The target is a transcription factor zinc-finger domain-containing protein from the Nitrospinae/Tectomicrobia group.

Target sequence: MTADERRLLCPTCGMMIPIPDGTRPGDMFECPNCAGIMLRLGEKNGEEVLLPVQMISCPSCGERIPIDEETPVGTAVRHDGVDYVLTKEFGAFALEAV

Starting antibody Fv, with heavy (HC) and light (LC) chains each numbered sequentially: VH: QVQLQESGPGLVKPSETLSLTCAVSGYSDLSDFVVGWIRQPPGKGLEWIGSIDYGGSTFYNPSLKSRVTISVDTSKNQFSLKLSSVTAADTAVYYCAGRNKGNRKKVNWGQGTLVTVSS VL: QSVLTQPPSVSAAPGQKVTISCSGSSSNIGSGFVSWYQQLPGTAPKRLIYDYNKRSSGIPDRFSGSKSGTSATLGITGLQTGDEADYYCGTDDEDKDYVFGGGTKLEIK

Here is the predicted structure of the unmutated complex.
Amino acid sequence: MTADERRLLCPTCGMMIPIPDGTRPGDMFECPNCAGIMLRLGEKNGEEVLLPVQMISCPSCGERIPIDEETPVGTAVRHDGVDYVLTKEFGAFALEAV
Amino acid sequence: QVQLQESGPGLVKPSETLSLTCAVSGYSDLSDFVVGWIRQPPGKGLEWIGSIDYGGSTFYNPSLKSRVTISVDTSKNQFSLKLSSVTAADTAVYYCAGRNKGNRKKVNWGQGTLVTVSS
Amino acid sequence: QSVLTQPPSVSAAPGQKVTISCSGSSSNIGSGFVSWYQQLPGTAPKRLIYDYNKRSSGIPDRFSGSKSGTSATLGITGLQTGDEADYYCGTDDEDKDYVFGGGTKLEIK
Repeated sequence: MTADERRLLCPTCGMMIPIPDGTRPGDMFECPNCAGIMLRLGEKNGEEVLLPVQMISCPSCGERIPIDEETPVGTAVRHDGVDYVLTKEFGAFALEAV
Repeated sequence: QVQLQESGPGLVKPSETLSLTCAVSGYSDLSDFVVGWIRQPPGKGLEWIGSIDYGGSTFYNPSLKSRVTISVDTSKNQFSLKLSSVTAADTAVYYCAGRNKGNRKKVNWGQGTLVTVSS
Repeated sequence: QSVLTQPPSVSAAPGQKVTISCSGSSSNIGSGFVSWYQQLPGTAPKRLIYDYNKRSSGIPDRFSGSKSGTSATLGITGLQTGDEADYYCGTDDEDKDYVFGGGTKLEIK
């Protein structure tokens, strides 16, 4: 890692991690320090931040759906032609078909 | 069939760390799985401690968060609970319970393990 | 306030029906979804109902759930002696993430 490499705080592990070259706002990438943790490059108060993302398998087709952790319960989620509502159980997200 | 089994010491001294493991078997797809830890003091109600998904994202009961660490070892399909600085108030049956995020029709519970905090 | 309130006990005869209430607030039941758990004596809990009215796999239809405002209700019809257990509601909460009610002991007399 060079001293000029862009780095931002991972909210999950607390480490300053490098942002992959070519990453644009809204893009996701895996935290290199905490394997399996997905992050989205976002913005808060005019500054770039990393936002944690849960990956949830679509009940209909099995594809992984990215859901930002800040997404409210009750939010509509549409995937593969099926409408879902976002719920929680034991603190973790779940999808319920509408 | 999916099965969950708690294991760990049944007796822990005050001020030490309670450490439990939940072993999960009978799986074909773990990528969507979540394990929650729930405890129940003898004769009392249920308390959610925290949860972790297979990708390592954690969710903690705010009243316990400063003392709790939950982790997953994906190479062993094992989920771990550590609760530091224990007191007699932490004496309880500890359960792990697992579910998928997308297929919500079933929650699998372990049988529970009693942990007693005593000198 | 953010605590889910259940009656401590209810009783009924075999073959009858019973309801168990769970009172919450706008920060939990009012904006979220409710699960119901059965704990038979000496056993782990079992989830009966999720998302306030959906039955878990293998749960007979004599167990039902509903929600109105900030309260939820578990209904059990055709009571059997094997239904004698503790029953808990649980839901997501804006401040505490996940909370359980205090439990209701169902006695079959």

The structures and binding effects described here, however plausible, are computed predictions and have not been measured.

The first step, LC D92S, is worth a look because it doesn't move predicted binding. Serine at this CDR-L3 position rests against target K88 as aspartate does, which suggests that the negative charge adds little. The starting sequence remains the working design.

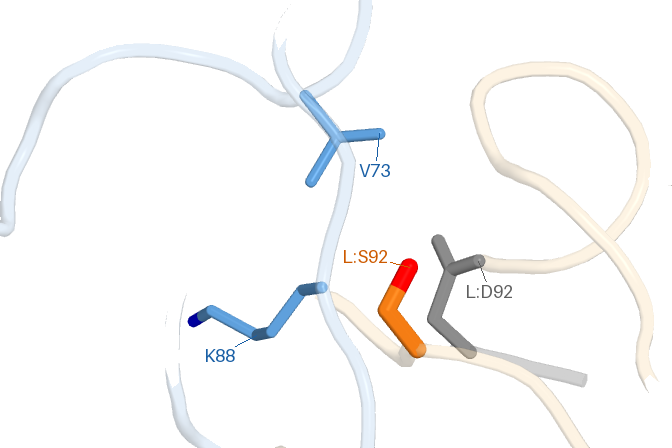
LC D92S with target V73 and K88, showing the old side chain in gray, the new one in orange and target residues in blue. Here and below, any dashes link polar atoms that lie close in one sampled model; the text counts only contacts that most of the models share.

For the LC S31R variant, predicted binding persists about unchanged. Both residues only graze target V73 from CDR-L1, so the longer side chain finds no new partner. The mutation is not kept.

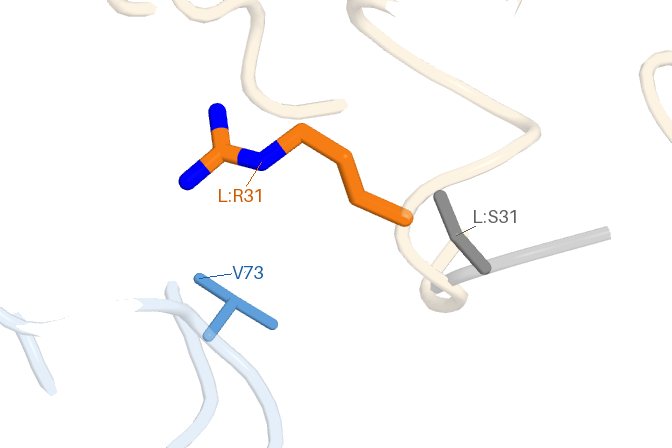
LC S31R with target V73.

Modelled binding after LC Y50G deteriorates. This framework tyrosine only brushes target E96, but with glycine there, LC K54 stops packing against E96 and HC D32 loses its hydrogen bond to the target S57 backbone. The ring may support neighbouring residues in a way glycine cannot. Tyrosine stays.

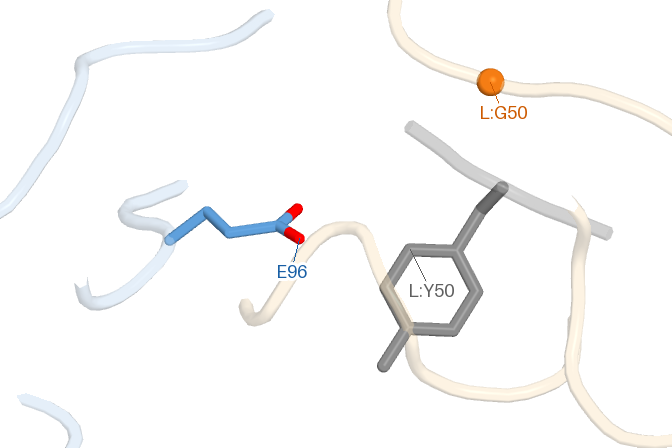
LC Y50G with target E96.

The HC R99Y mutant is classed as affinity-enhancing in the prediction. In CDR-H3, arginine forms a salt bridge with target E89 and hydrogen bonds to the backbones of target E89 and A92. Of these, tyrosine keeps only the E89 backbone bond, but it also packs against that residue.

Elsewhere, HC R104 gains a salt bridge with target E96, LC D51 a hydrogen bond to target T87, and LC D92 one to the target G91 backbone. These gains may outweigh the contacts that HC D32 loses with target S57 and HC W48 with target G91. HC R99Y enters the working design.

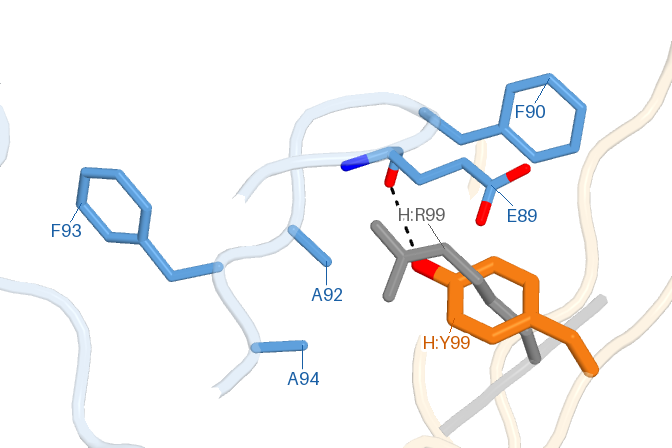
HC R99Y with target E89, F90, A92, F93 and A94.

For predicted binding, HC R104Y/LC F33Y is detrimental. In CDR-H3, HC Y104 trades salt bridges with target E89 and E96 for packing on target T87, E89 and A94 and hydrogen bonds to E89 and the K88 backbone. In CDR-L1, LC Y33 holds target V73 but lets go of V85 and T87. Either the lost charge pairing or the lost packing could be responsible, and both mutations are dropped.

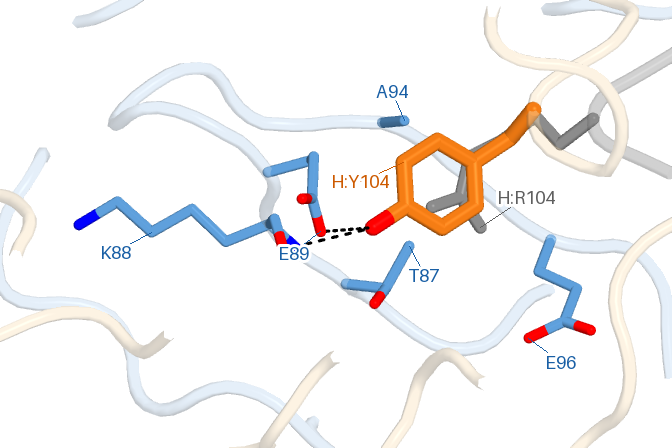
HC R104Y with target T87, K88, E89, A94 and E96.

HC F59R merits attention because it impairs modelled binding. The CDR-H2 phenylalanine lies across target Q54, G91 and A92, of which arginine retains only G91. Arginine reaches target E69 for a salt bridge, but also comes near the positive target K88. Reduced packing and repulsion plausibly cost more than the bridge returns, and phenylalanine stays.

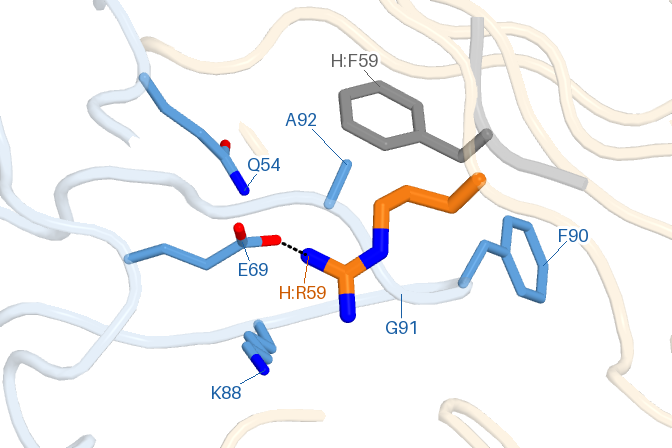
HC F59R with target Q54, E69, K88, F90, G91 and A92.

With LC D51H, binding is expected to stay much the same. The CDR-L2 aspartate packs against and hydrogen bonds to target T87, but sits near the like-charged target E96. Histidine moves both contacts to E96, apparently an even exchange, and is not adopted.

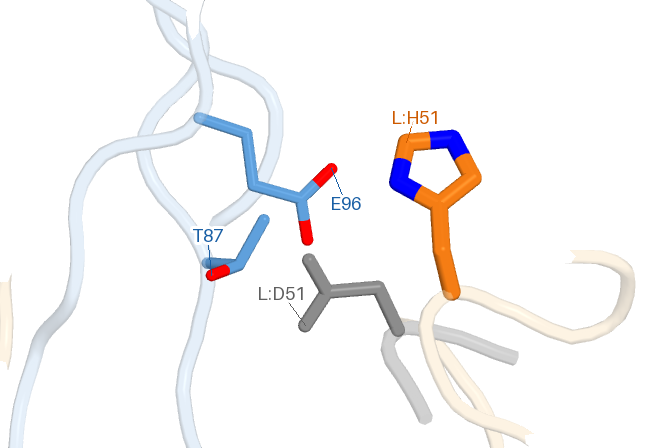
LC D51H with target T87 and E96.

Predicted binding after HC D32F/LC D92M deteriorates sharply. In the working design, HC D32 in CDR-H1 hydrogen bonds to target S57, while LC D92 touches target K88 and bonds to the G91 backbone. The double mutant cannot be placed reliably on the target, so there are no new contacts to explain the loss or assign it to either mutation. Neither is kept.

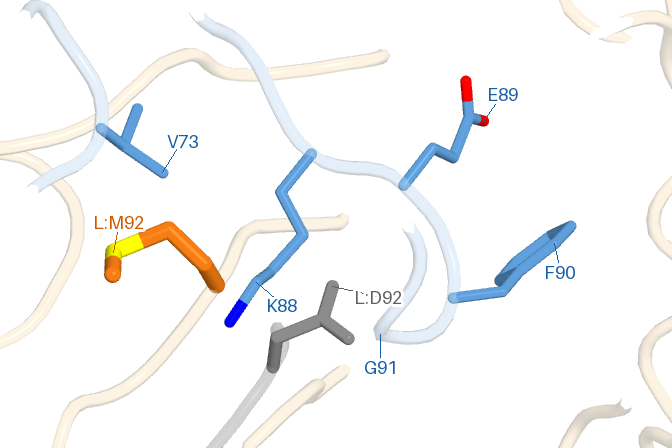
LC D92M with target V73, K88, E89, F90 and G91.

The HC R104Y/LC K54Y mutant is predicted to be affinity-reducing. HC Y104 again swaps its salt bridges for packing and hydrogen bonds, while LC Y54 in CDR-L2 only skims target E96, against which lysine packs. HC R104Y is common to this setback and the earlier pairing, which suggests that these glutamates prefer a positive partner, although neither step isolates it. The pair is set aside.

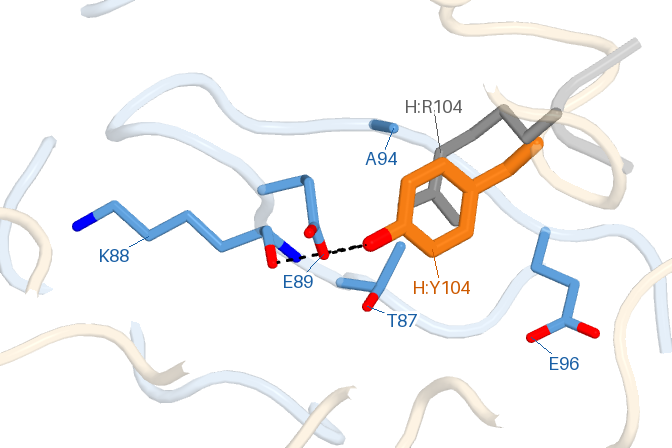
HC R104Y with target T87, K88, E89, A94 and E96.

For computed binding, HC D32N is neutral. Asparagine gives up the hydrogen bond to target S57 and makes only glancing contact, so that bond seems to contribute little. The working design keeps aspartate.

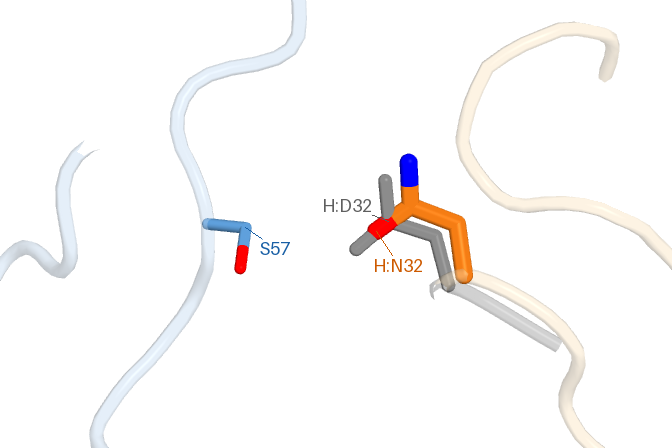
HC D32N with target S57.

HC S51I/LC K54N deserves a look because it greatly impairs predicted binding. HC S51 in CDR-H2 sits against target F90 and hydrogen bonds to its backbone, and LC K54 rests on target E96. No dependable binding arrangement emerges for the mutant. A branched side chain without a hydroxyl may fit poorly beside target F90, but the effects of the two mutations cannot be separated. Both are discarded.

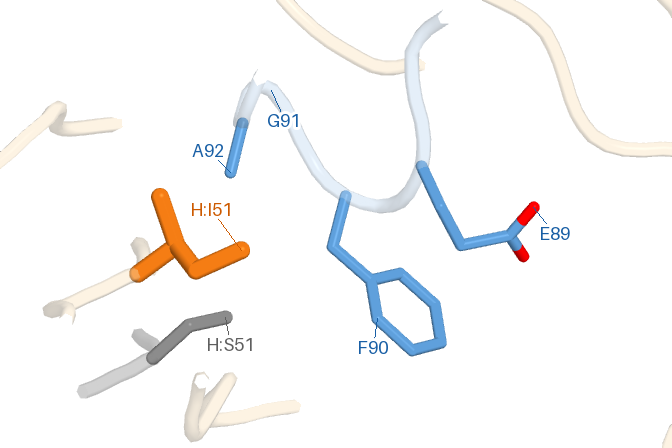
HC S51I with target E89, F90, G91 and A92.

For the HC D32L variant, modelled binding holds about level. Leucine replaces the hydrogen bond to target S57 with packing, another sign that this position does not need its charge. It is not carried forward.

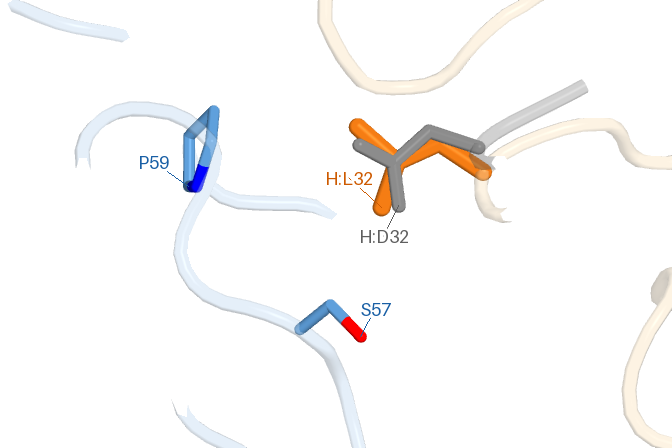
HC D32L with target S57 and P59.

Computed binding after HC S51M weakens. Methionine still touches target F90 but loses the hydrogen bond to its backbone, and HC F59 comes away from target A92. The site appears to suit a small hydroxyl side chain, a reading that also fits the isoleucine variant. Serine stays.

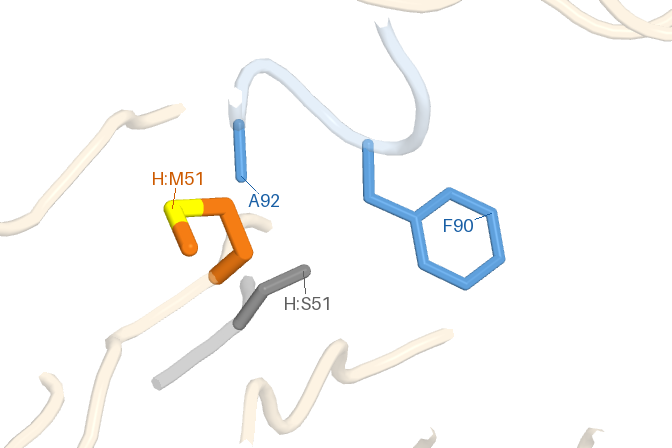
HC S51M with target F90 and A92.

The prediction classes LC G32Y as affinity-enhancing. Glycine in CDR-L1 scarcely reaches target V73, whereas tyrosine packs against both V73 and K88. Covering this surface with a ring probably explains the gain, even though HC S51 loses its packing with target F90. LC G32Y joins HC R99Y in the working design.

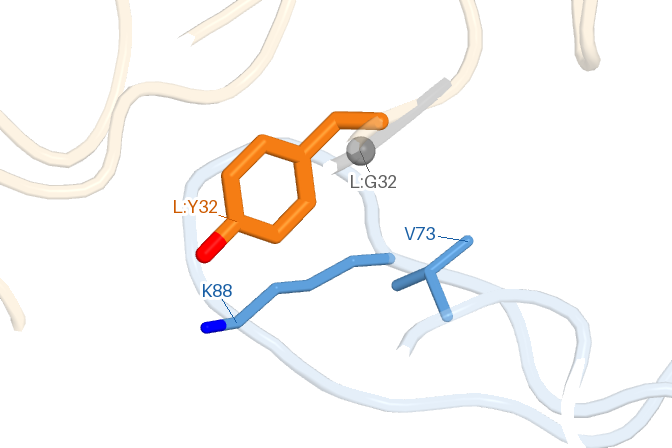
LC G32Y with target V73 and K88.

For predicted binding, LC Y50F is neutral. Phenylalanine makes the same faint contact with target E96 as tyrosine. Taken with the glycine result, this suggests that the ring matters and the hydroxyl is dispensable. The working design is unchanged.

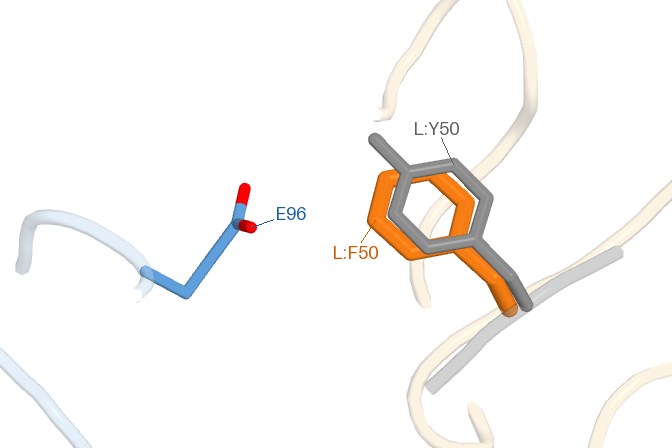
LC Y50F with target E96.

HC K101R/HC G102V is of interest because it improves modelled binding. In CDR-H3, arginine keeps lysine's hydrogen bond to the target F93 backbone, gives up packing on target A94 and adds a hydrogen bond to target Q54. Valine settles against target S57 and P59, where glycine has no consistent contact. Either or both may supply the benefit, and they are carried forward together.

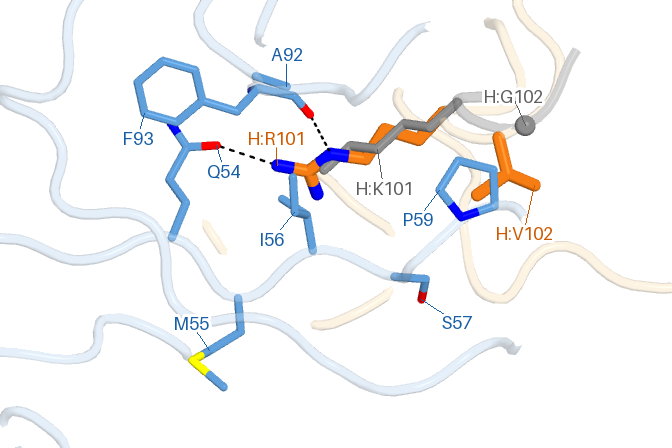
HC K101R/HC G102V with target Q54, M55, I56, S57, P59, A92 and F93.

For the LC D92E variant, binding is expected to remain similar. Glutamate keeps the contacts with target K88 and G91, and adds packing on target E89 and a hydrogen bond to the F90 backbone. However, LC Y32 no longer packs against target K88, which may cancel the gain. Aspartate is retained.

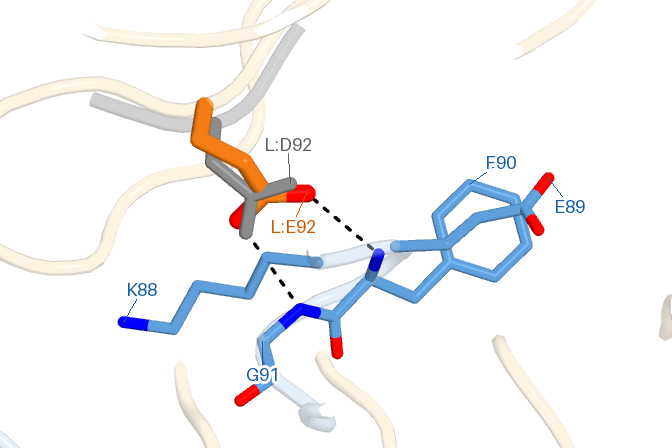
LC D92E with target K88, E89, F90 and G91.

Predicted binding after HC T58S remains comparable. The CDR-H2 threonine only grazes target I37, so little seems to be lost when serine makes no lasting contact. The mutation is not adopted.

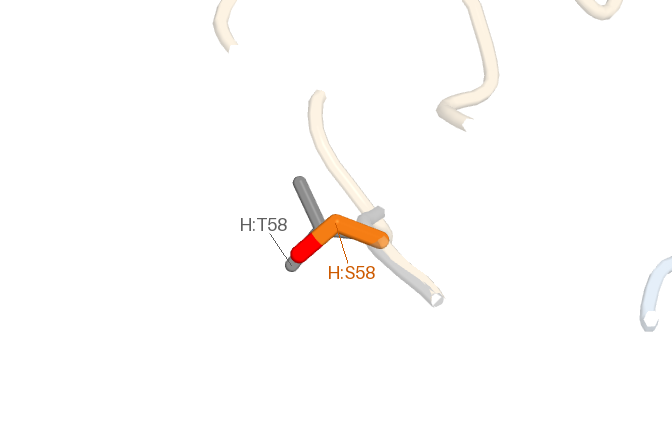
HC T58S, with no target residue close enough to be drawn.

The best design overall carries HC R99Y/HC K101R/HC G102V/LC G32Y. It is predicted to bind far better than the start, and its interface is modelled with confidence.

Final sequence: VH: QVQLQESGPGLVKPSETLSLTCAVSGYSDLSDFVVGWIRQPPGKGLEWIGSIDYGGSTFYNPSLKSRVTISVDTSKNQFSLKLSSVTAADTAVYYCAGYNRVNRKKVNWGQGTLVTVSS VL: QSVLTQPPSVSAAPGQKVTISCSGSSSNIGSYFVSWYQQLPGTAPKRLIYDYNKRSSGIPDRFSGSKSGTSATLGITGLQTGDEADYYCGTDDEDKDYVFGGGTKLEIK

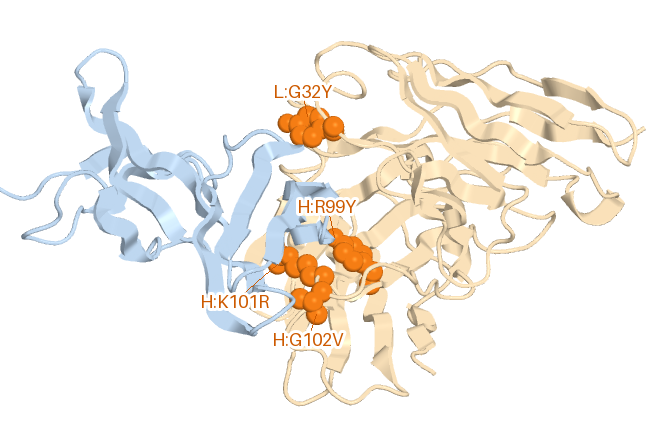
The whole final complex, with the target in pale blue, the binder in pale orange and side chains that differ from the start as orange spheres.

The predictions favor a binder built around the target stretch from T87 to E96. Target F90 sits among HC I38, HC W48 and LC Y98, with a small serine at HC 51 bonding to its backbone. An aromatic ring at HC 59 covers target Q54, G91 and A92. Target E89 pairs with LC R47 and HC R104, the latter also reaching target E96, and with those charges present HC 99 does better as tyrosine than as arginine.

Around this core, the models favor an aromatic at LC 32 against target V73 and K88, next to LC F33 on target V73, V85 and T87. They also favor arginine and valine together at HC 101 and 102, reaching target Q54, S57 and P59. The single mutations tried at HC 32, HC 58, LC 31, LC 51 and LC 92 make little predicted difference.

The predictions argue against bulk at HC 51, arginine at HC 59 and removal of the ring at LC 50. They also disfavor both combinations containing HC R104Y and, strongly, the hydrophobic pair HC D32F/LC D92M. A new contact is best judged together with the ones it displaces.